A lone tryptophan lies on a strand of this site, with histidines on other strands and a proline-rich loop contributing to the same surface. The target is a glyoxalase/fosfomycin resistance/dioxygenase domain-containing protein from leotiomyceta, and the binder is a 117-residue nanobody. All structures and binding changes here were computed, not measured.

Target sequence: MPLDHFSVIVPAAKLDGMVEFLISSLGHLGFKEHMRPIPTVIGMGDAMPFLWLYGAEAAEGDVATTQEKLIKMQHIAFTAENAEQVRAYHAAALKAGGTCNGAPGPRPQYHPGYYGAFVLDPVCGINVEVVCHSCVGEA

Starting nanobody: EVQLVESGGGLVQTGGSLRLSCTASGSILDFLVMGWYRQVPGTQYELVAGILNDGKIHYEDSVKGRFTISRDNAKNTLYLQMNSLKPEDTGMYYCAGLHLFSFRMSWGQGTQVTVSS

A model of the two together, with the target as the first chain:
């Protein structure tokens, strides 16, 4: 069950410094910046972008609201071998008290074989995904 | 599958205005980032204007004050109001979005904007 992709939240003012550090320290492993859809969201990785930096701006409002917003931007995805494993994750996560954030199903808008499920954990509200990339035509 | 379809491009004289529209086949709230990107032939794509799902907006410096990005969530449509157009604004304009959790990009087919002197 390998790690598939994840996000890392950093202060927006420190984003460029973080990018420079990661390229300098990991560049010999093929690690590079792939894209910046907007200046505060950066996709990085080797062959594919698997690490997504999100630059969080200074909080407006109370500390609790800011913490909840940042936690909801956190995302961790794991690879499954088949759709049954994705469905089993979702069922087990709901039984464990998680909140459904995307039922098991195809996501052809991502790519033809993308089959994923998303659950917010009951402790922190982090969005945890399990994805199968080879599930073409699966229901 | 979310499809993005741009419209509103065309030929306009310097100083003129155009309004680009981008209609999604599904909810635009499923994107972390939506934006307008342009390519001048022989160059790389550049972000013209982008909007995050929380409403924060970014403009490229050369269009700031002249262009306005907005969205209508009920109509699943992203807009770009382009005022005081210059020949340098000529290019193919693409609507695109980064999906919130998969981090996959969806791109429209583009709409041509040509600004004559």
């Amino acid at each position: 069950m390998p790690l598939d992709h994840f996000s890392v939240i950093v202060p927006a003012a420190k984003l460029d410094g973080m990018v420079e550090f990661l390229i300098s320290s990991l560049g010999h492993l093929g690690f590079k910046e792939h894209m910046r859809p907007i200046p505060t969201v950066i996709g990085m990785g080797d062959a594919m972008p698997f690490l997504w930096l999100y630059g969080a701006e200074a909080a407006e409002g109370d500390v609790a609201t800011t913490q909840e917003k940042l936690i909801k931007m956190q995302h961790i995805a794991f690879t499954a071998e088949n759709a049954e494993q994705v469905r089993a994750y979702h069922a087990a996560a709901l039984k464990a008290g998680g909140t459904c954030n995307g039922a098991p199903g195809p996501r052809p808008q991502y790519h033809p074989g993308y089959y994923g499920a998303f659950v917010l954990d009951p402790v922190c509200g982090i969005n945890v995904e399990v994805v199968c990339h080879s599930c073409v035509g699966e229901a | 599958e979310v499809q993005l379809v741009e419209s509103g491009g065309g030929l306009v004289q310097t100083g003129g205005s155009l309004r680009l529209s981008c209609t999604a086949s599904g909810s635009i709230l499923d994107f972390l980032v939506m934006g307008w990107y342009r390519q001048v032939p022989g160059t790389q794509y550049e972000l013209v204007a982008g909007i995050l799902n929380d409403g924060k907006i970014h403009y490229e410096d050369s269009v700031k004050g002249r262009f306005t990005i907005s969205r209508d969530n009920a109509k699943n449509t992203l807009y770009l109001q382009m005022n005081s157009l210059k020949p340098e604004d000529t290019g193919m304009y693409y609507c695109a979005g980064l999906h919130l959790f998969s981090f996959r990009m969806s791109w429209g087919q583009g709409t041509q904007v040509t600004v004559s002197s």

Numbering runs sequentially along each chain and follows no antibody scheme. In the starting model, CDR3 lay across target His5, Trp52, His75 and Tyr110, while CDR1, CDR2 and two framework residues gathered around the target loop at Pro37 and Ile38.

The first variant, R104M, replaced a CDR3 arginine that rested against target Tyr110. Introduced into the binder, it left predicted affinity about the same. The methionine only grazed Tyr110, which suggests that neither the packing nor the charge mattered much at this stage. Arginine was retained.

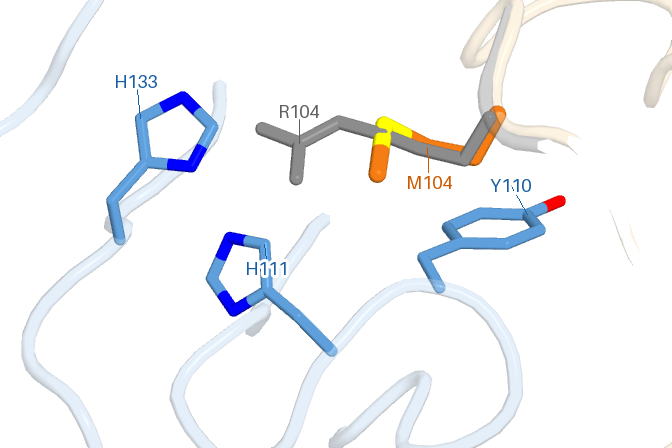
R104M beside target Tyr110, His111 and His133, with the old side chain gray, the new one orange and target residues blue. These views use one predicted model apiece and draw its polar contacts as dashes; only those that persist from model to model count as bonds in the text.

L52Y+D54S+F101Y+F103L altered two loops. In CDR2, Leu52 touched target Ile38 and Asp54 brushed Tyr54; in CDR3, Phe101 lay against target His75 and Asn127, and Phe103 against His5 and Trp52. The prediction flagged a large possible loss of affinity. No reliable pose emerged to show which mutation was responsible, and all four were dropped.

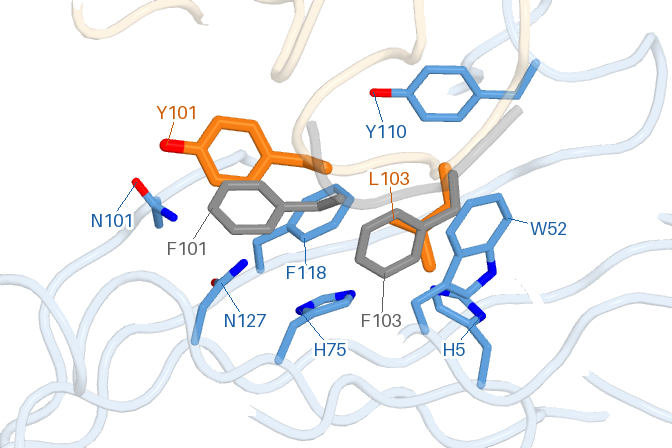
F101Y and F103L laid onto the earlier pose, near target His5, Trp52, His75 and Asn127.

F101W enlarged the ring that met target His75 and Asn127, at a position whose backbone hydrogen-bonded to target His5 and His75. With this mutation, engagement was expected to be enhanced. The tryptophan kept those contacts and reached target Phe118, probably because an indole covers more surface than a phenyl ring. Binder Phe103 also picked up target His75, and binder Glu1 made a backbone hydrogen bond with target Pro108. This became the best design so far.

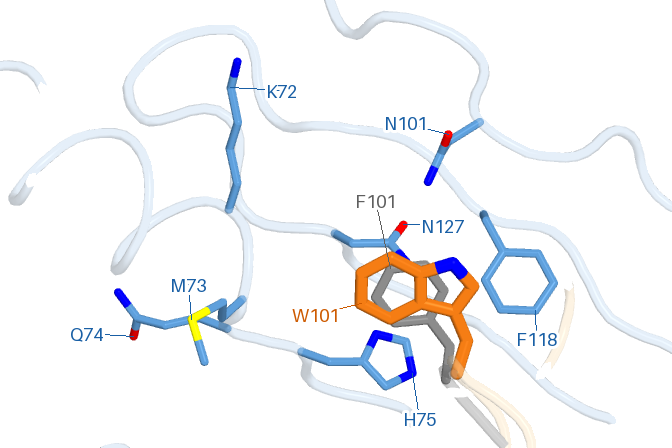
F101W among target His75, Phe118 and Asn127.

F103R put a charge in place of the CDR3 ring now seated against target His5, Ser7, Trp52 and His75. The binder bearing it was predicted to stick less well than the best design so far. Arginine held on to target His5 and Trp52 but lost the other two, and a new contact between binder Arg104 and target His111 did not compensate. A flexible, charged chain probably fills this largely aromatic patch less well than a ring. Phe103 stayed.

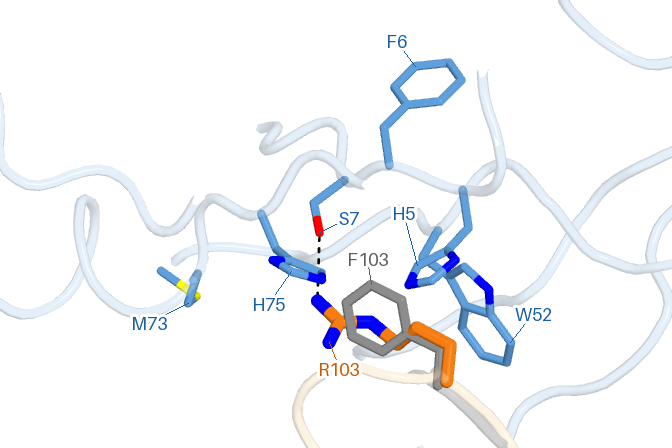
F103R with target His5, Ser7, Trp52 and His75.

W101H shrank the CDR3 indole that covered target His75, Phe118 and Asn127. What it produced was weaker predicted binding. Histidine preserved the backbone hydrogen bonds, touched target Phe118 and even hydrogen-bonded to Asn127, but no longer packed against His75. The polar bond was apparently a poor trade for buried surface, and tryptophan remained.

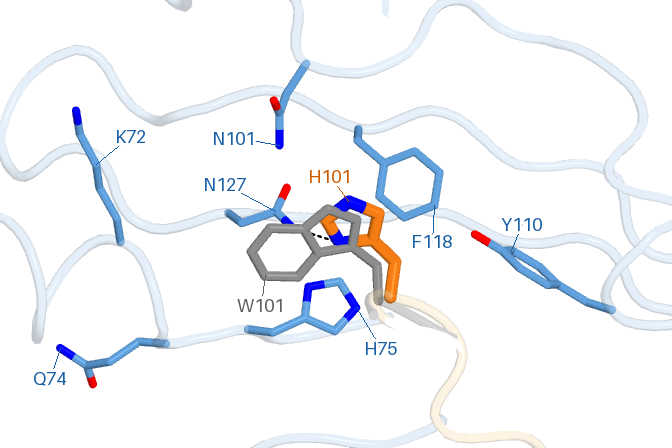
W101H near target His75, Phe118 and Asn127.

D54E+L98T+S102A+F103L changed the CDR2 aspartate at the edge of target Tyr54 and three CDR3 residues. Of these, Leu98 touched target Pro37 and Trp52, Ser102 touched target Tyr110 and Tyr114, and Phe103 occupied the patch around Trp52. Together they gave a severely compromised computed affinity, and the variant was discarded. It could not be placed with confidence, though trimming three CDR3 side chains at once may have removed too much packing.

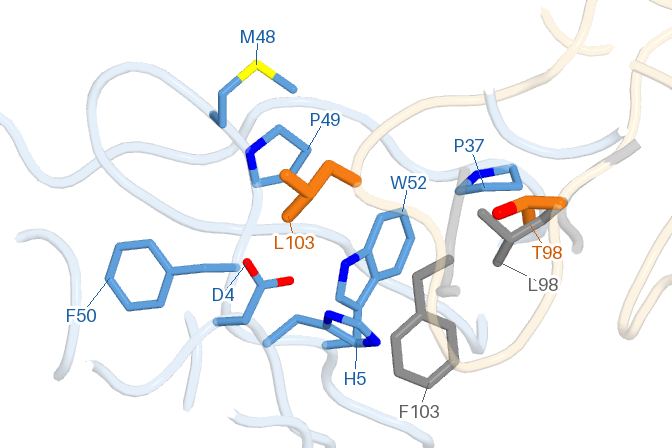
F103L and L98T laid onto the earlier pose, near target His5, Pro37 and Trp52.

S102W changed only the small CDR3 serine beside target Tyr110 and Tyr114. It was flagged for a large predicted loss of affinity. There was no trustworthy pose to inspect, but the simplest reading is that an indole has no room where the loop lies so close to the target. Serine was kept.

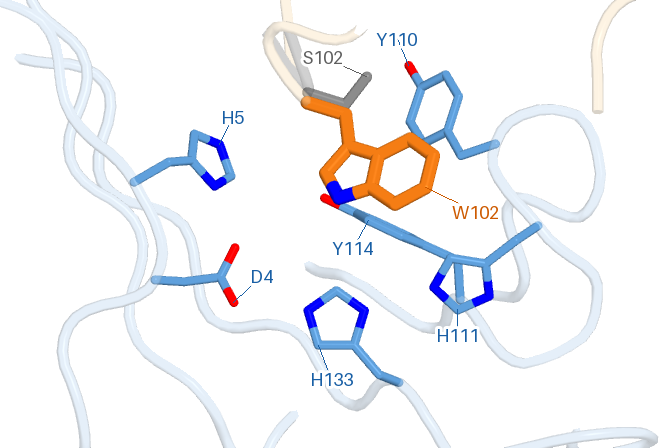
S102W with target His5, Tyr110 and Tyr114.

V33I+L98M+H99F+F103Y began in CDR1, where Val33 sat against target Pro37, Ile38 and Val41. In CDR3, Leu98 bridged target Pro37 and Trp52, His99 lay on target Gln109 and Tyr110 with a hydrogen bond to the Gln109 backbone, and Phe103 met target His5, Ser7, Trp52 and His75. Once the binder took on all four, its modelled engagement was enhanced, making this the best design so far.

Binder Ile33, Met98 and Phe99 kept their predecessors' packing partners. The hydrogen bonds from binder positions 1 and 99 disappeared, and Tyr103 lost target Ser7, so the contacts alone do not explain the gain. Slightly larger side chains may have fitted the same surfaces more closely, but no single mutation can take the credit.

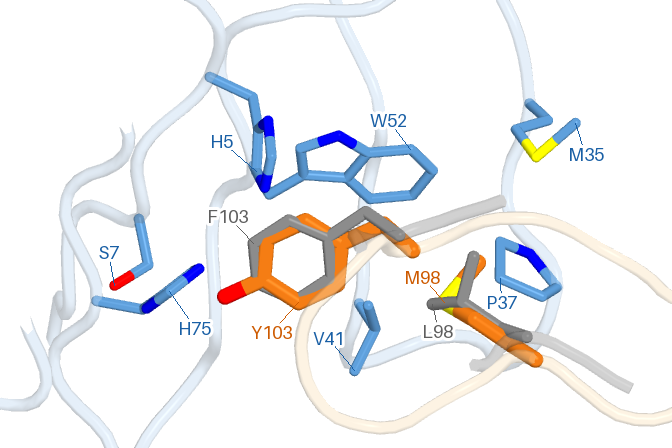
F103Y and L98M against target His5, Pro37, Trp52 and His75.

W101R exchanged the CDR3 indole on target His75, Phe118 and Asn127 for a long cation. The binder bearing it was predicted to stick about as well as the best design so far. Arginine still lay on target Phe118 and reached the backbone of target Asn101 with a hydrogen bond, while its own backbone bonded to His75 and Asn127. Binder Ser102 gained hydrogen bonds to target His5 and Tyr110. These gains may have been offset by lost packing elsewhere in CDR3 and the nearby positive charge of target Arg107. The design kept tryptophan.

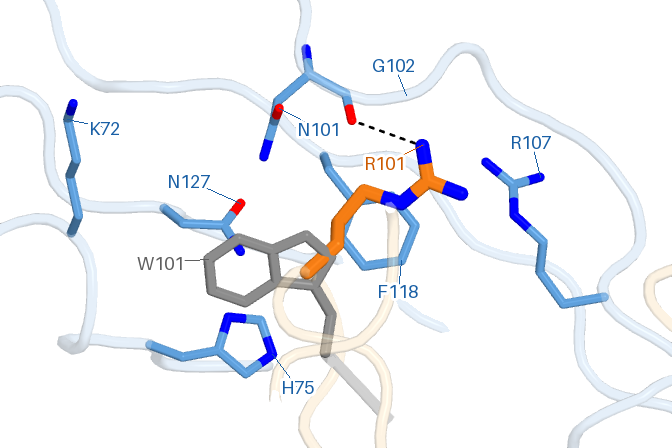
W101R with target Asn101, Arg107, Phe118 and Asn127.

I33V+D54L+M98L+W101P reverted two residues touching target Pro37, replaced the CDR2 aspartate near target Tyr54, and removed the tryptophan whose backbone bonded to target His5 and His75. What this produced was far weaker predicted binding, with no dependable pose, and it was set aside. Proline is a plausible culprit, since it lacks an amide hydrogen and constrains the backbone, but it was not tested alone.

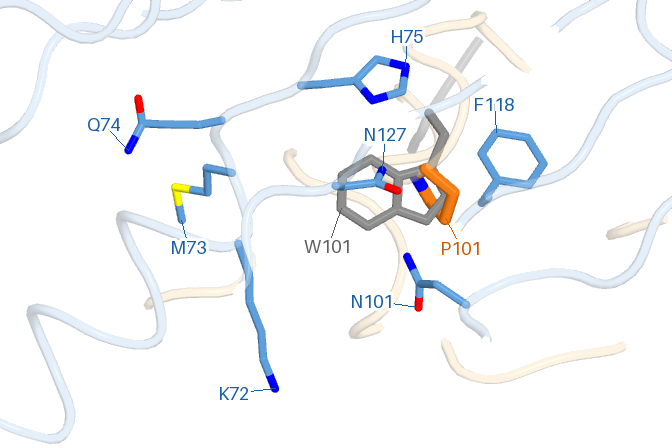
W101P near target His75, Phe118 and Asn127.

L32I moved the branch point of a CDR1 leucine that by now only skimmed target Tyr54. Introduced alone, it compromised the predicted affinity. Isoleucine actually packed against Tyr54, and binder Leu47 gained target Pro39, so the contacts do not account for the loss. Leucine stayed.

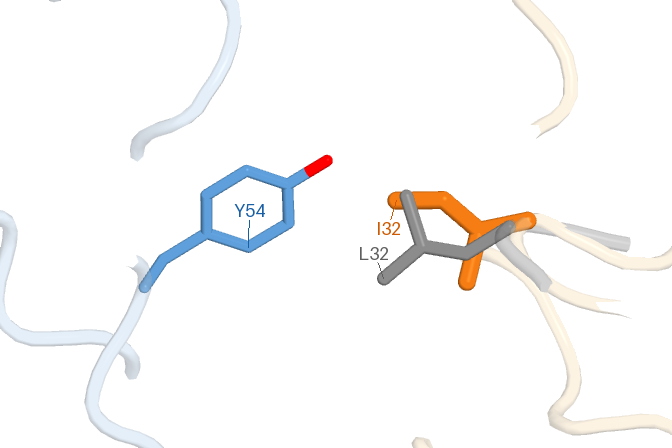
L32I beside target Tyr54.

M105F put a ring in place of the CDR3 methionine lying on target Met35 and Pro37. The prediction flagged it as probably neutral for affinity. Phenylalanine touched the same pair, while binder Met98 slipped off Pro37. This hydrophobic surface seemed to accept either side chain, and the design was left unchanged.

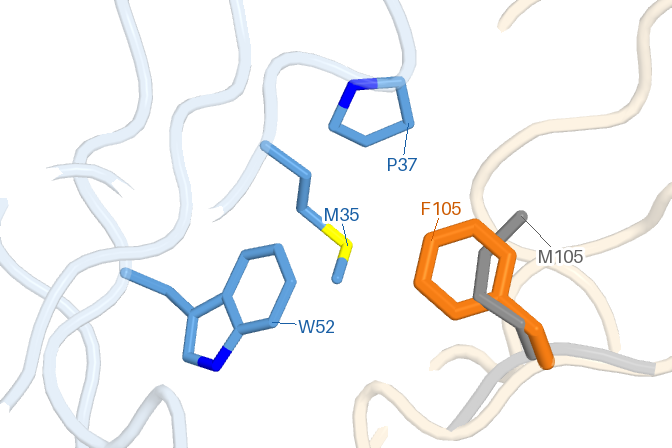
M105F with target Met35, Pro37 and Trp52.

K56I+F99Y+S102T+Y103K replaced the CDR2 lysine salt-bridged to target Glu57. It also changed CDR3 Phe99 and Ser102, both against target Tyr110, and Tyr103, against target His5, Trp52 and His75. With these mutations, engagement was expected to be badly impaired. No convincing pose was found, and none of them was kept. Losing the salt bridge, branching position 102 and putting a charge into the aromatic patch could each have contributed.

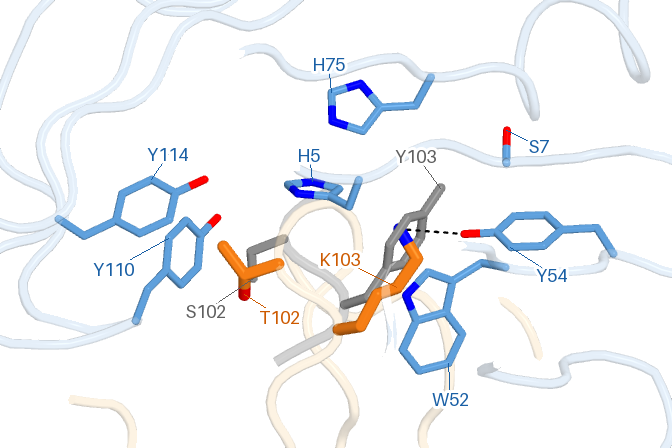
Y103K and S102T among target His5, Trp52, His75, Tyr110 and Tyr114.

I33F+S102H+Y103V+R104W redistributed bulk. Binder Ile33 had rested on the target's Pro37 loop, Ser102 on target Tyr110 and Tyr114, and Tyr103 on the Trp52 patch, while Arg104 lightly touched target Tyr110, His111 and His133. This variant was predicted to stick far less well than the best design so far and was dropped. Its pose was uncertain, although it shared two features with earlier losses: a larger residue at 102 and no ring at 103.

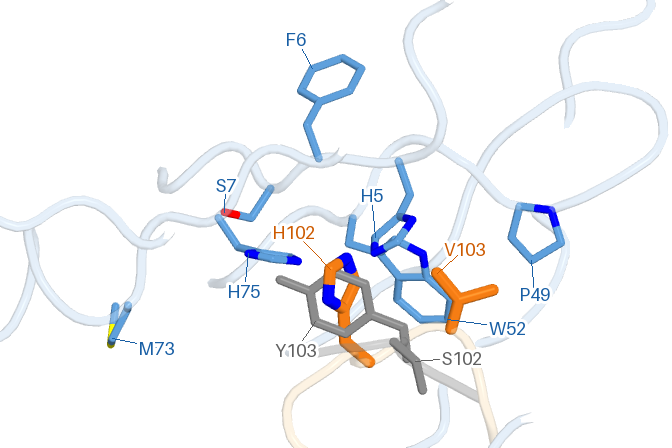
S102H and Y103V laid onto the earlier pose, near target His5, Ser7, Trp52 and His75.

L52D+H58Y+W101R+M105F joined two CDR2 mutations to two already tried in CDR3. Binder Leu52 had touched target Ile38, and His58 target Ile38 and Pro39; Trp101 had covered target His75, Phe118 and Asn127, and Met105 target Met35 and Pro37. What the combination produced was tighter predicted binding, and it became the best design so far.

Binder Tyr58 extended along the target loop to pack on and hydrogen-bond with Thr40, whereas Asp52 made only glancing contacts. Nearby, the backbone of binder Asn53 bonded to target Tyr54, and binder Asp54 formed a salt bridge with target Lys69. Arg101 again reached target Asn101, and Phe105 now touched target Trp52, though some other CDR3 packing was lost. Because both CDR3 mutations had been neutral singly, the gain may have come from CDR2, or from the mutations working together.

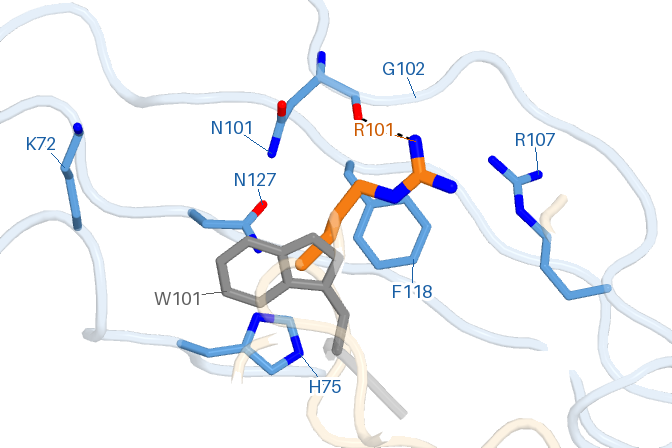
W101R among target His75, Asn101, Arg107, Phe118 and Asn127.

Y58H+R101F+Y103F+F105M restored four starting residues. Binder Tyr58 had been bonding to target Thr40, Arg101 to target Asn101 and Tyr103 to the backbone of target Met73, while Phe105 lay on target Met35, Pro37 and Trp52. Introduced together, the reversions sharply compromised computed affinity. Those three hydrogen bonds vanished, as did the contact from position 105 to Trp52 and the CDR2 links to target Tyr54 and Lys69. Some packing returned elsewhere, but the polar contacts seem to have been worth more. The variant was not kept.

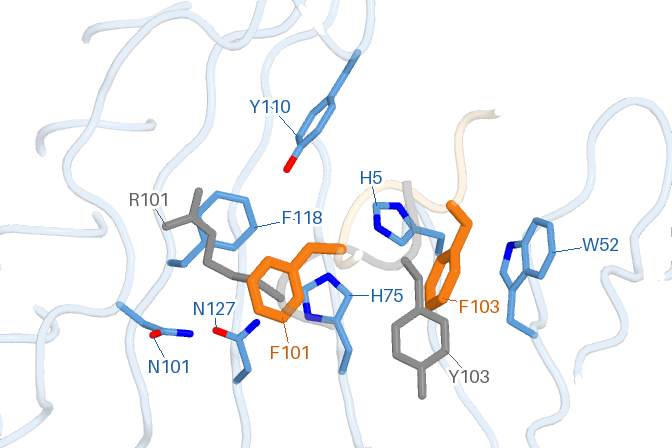
R101F and Y103F with target His5, Trp52, His75, Asn101 and Asn127.

Y58W+M98D+R101Y+R104L again replaced the binder's partners for target Thr40 and Asn101. It also changed CDR3 Met98, now on target Val41 and Trp52, and Arg104, now on target His5, Tyr110 and Tyr114. The prediction flagged a large possible affinity loss and gave no credible pose, so these mutations were dropped. A carboxylate against valine and tryptophan would be costly to bury, though the other three mutations cannot be cleared.

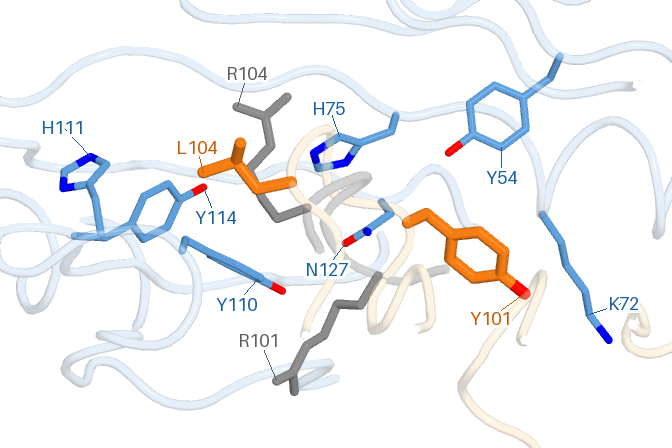
R101Y and R104L near target His75, Tyr110, Tyr114 and Asn127.

Y103L removed the CDR3 phenol that lay against target Ser7, Trp52 and His75 and bonded to the Met73 backbone. With leucine there, engagement was expected to be impaired. Leucine kept those packing partners and added target His5 and Tyr54, but could not make the hydrogen bond, and the binder lost other contacts with target Thr40, Tyr54 and Met73. Hydrophobic contact alone apparently did not replace a flat ring with a polar tip, so tyrosine stayed.

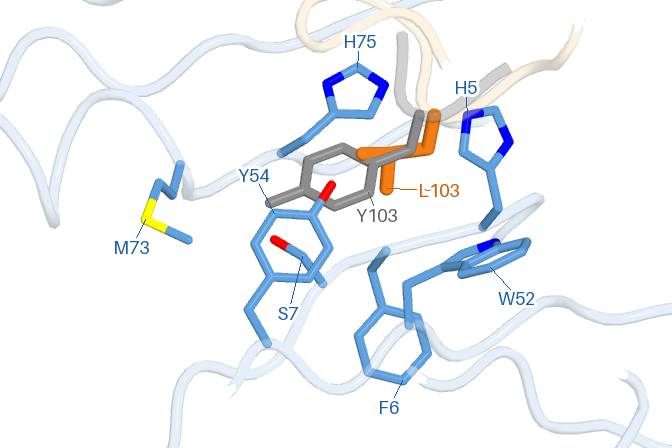
Y103L with target Ser7, Trp52, Met73 and His75.

The best design overall carried V33I+L52D+H58Y+L98M+H99F+F101R+F103Y+M105F. It was predicted to bind far better than the starting nanobody, and its interface was modelled with confidence.

Final sequence: EVQLVESGGGLVQTGGSLRLSCTASGSILDFLIMGWYRQVPGTQYELVAGIDNDGKIYYEDSVKGRFTISRDNAKNTLYLQMNSLKPEDTGMYYCAGMFLRSYRFSWGQGTQVTVSS

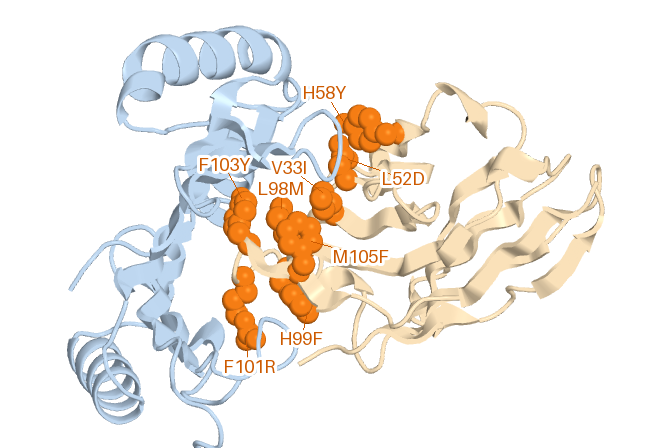
The final complex, with the target pale blue, the binder pale orange and side chains that differ from the start as orange spheres.

The predictions favor a binder whose CDR3 backbone, at positions 101 and 102, hydrogen-bonds to the target strands bearing His5, His75 and Asn127. Position 101 did best with a large side chain, tryptophan or arginine, lying over target Phe118. Position 102 appears to need a small residue and is safest as serine, although only tryptophan was tested there alone. Position 103 prefers an aromatic ring against target Trp52 and His75, and tyrosine can also bond to the Met73 backbone.

Around this core, the favored designs have hydrophobic residues at binder positions 33, 98 and 105 covering target Met35, Pro37, Ile38, Val41 and Trp52, and a ring at 99 on target Tyr110. In CDR2, the best model pairs Tyr58 with target Thr40, Asp54 with target Lys69 and Lys56 with target Glu57, though none was tested separately. The predictions argue against histidine at 101, bulk at 102, arginine or leucine at 103 and isoleucine at 32. On the weaker evidence of combined mutations, they also discourage proline at 101 and a polar or charged residue at 98.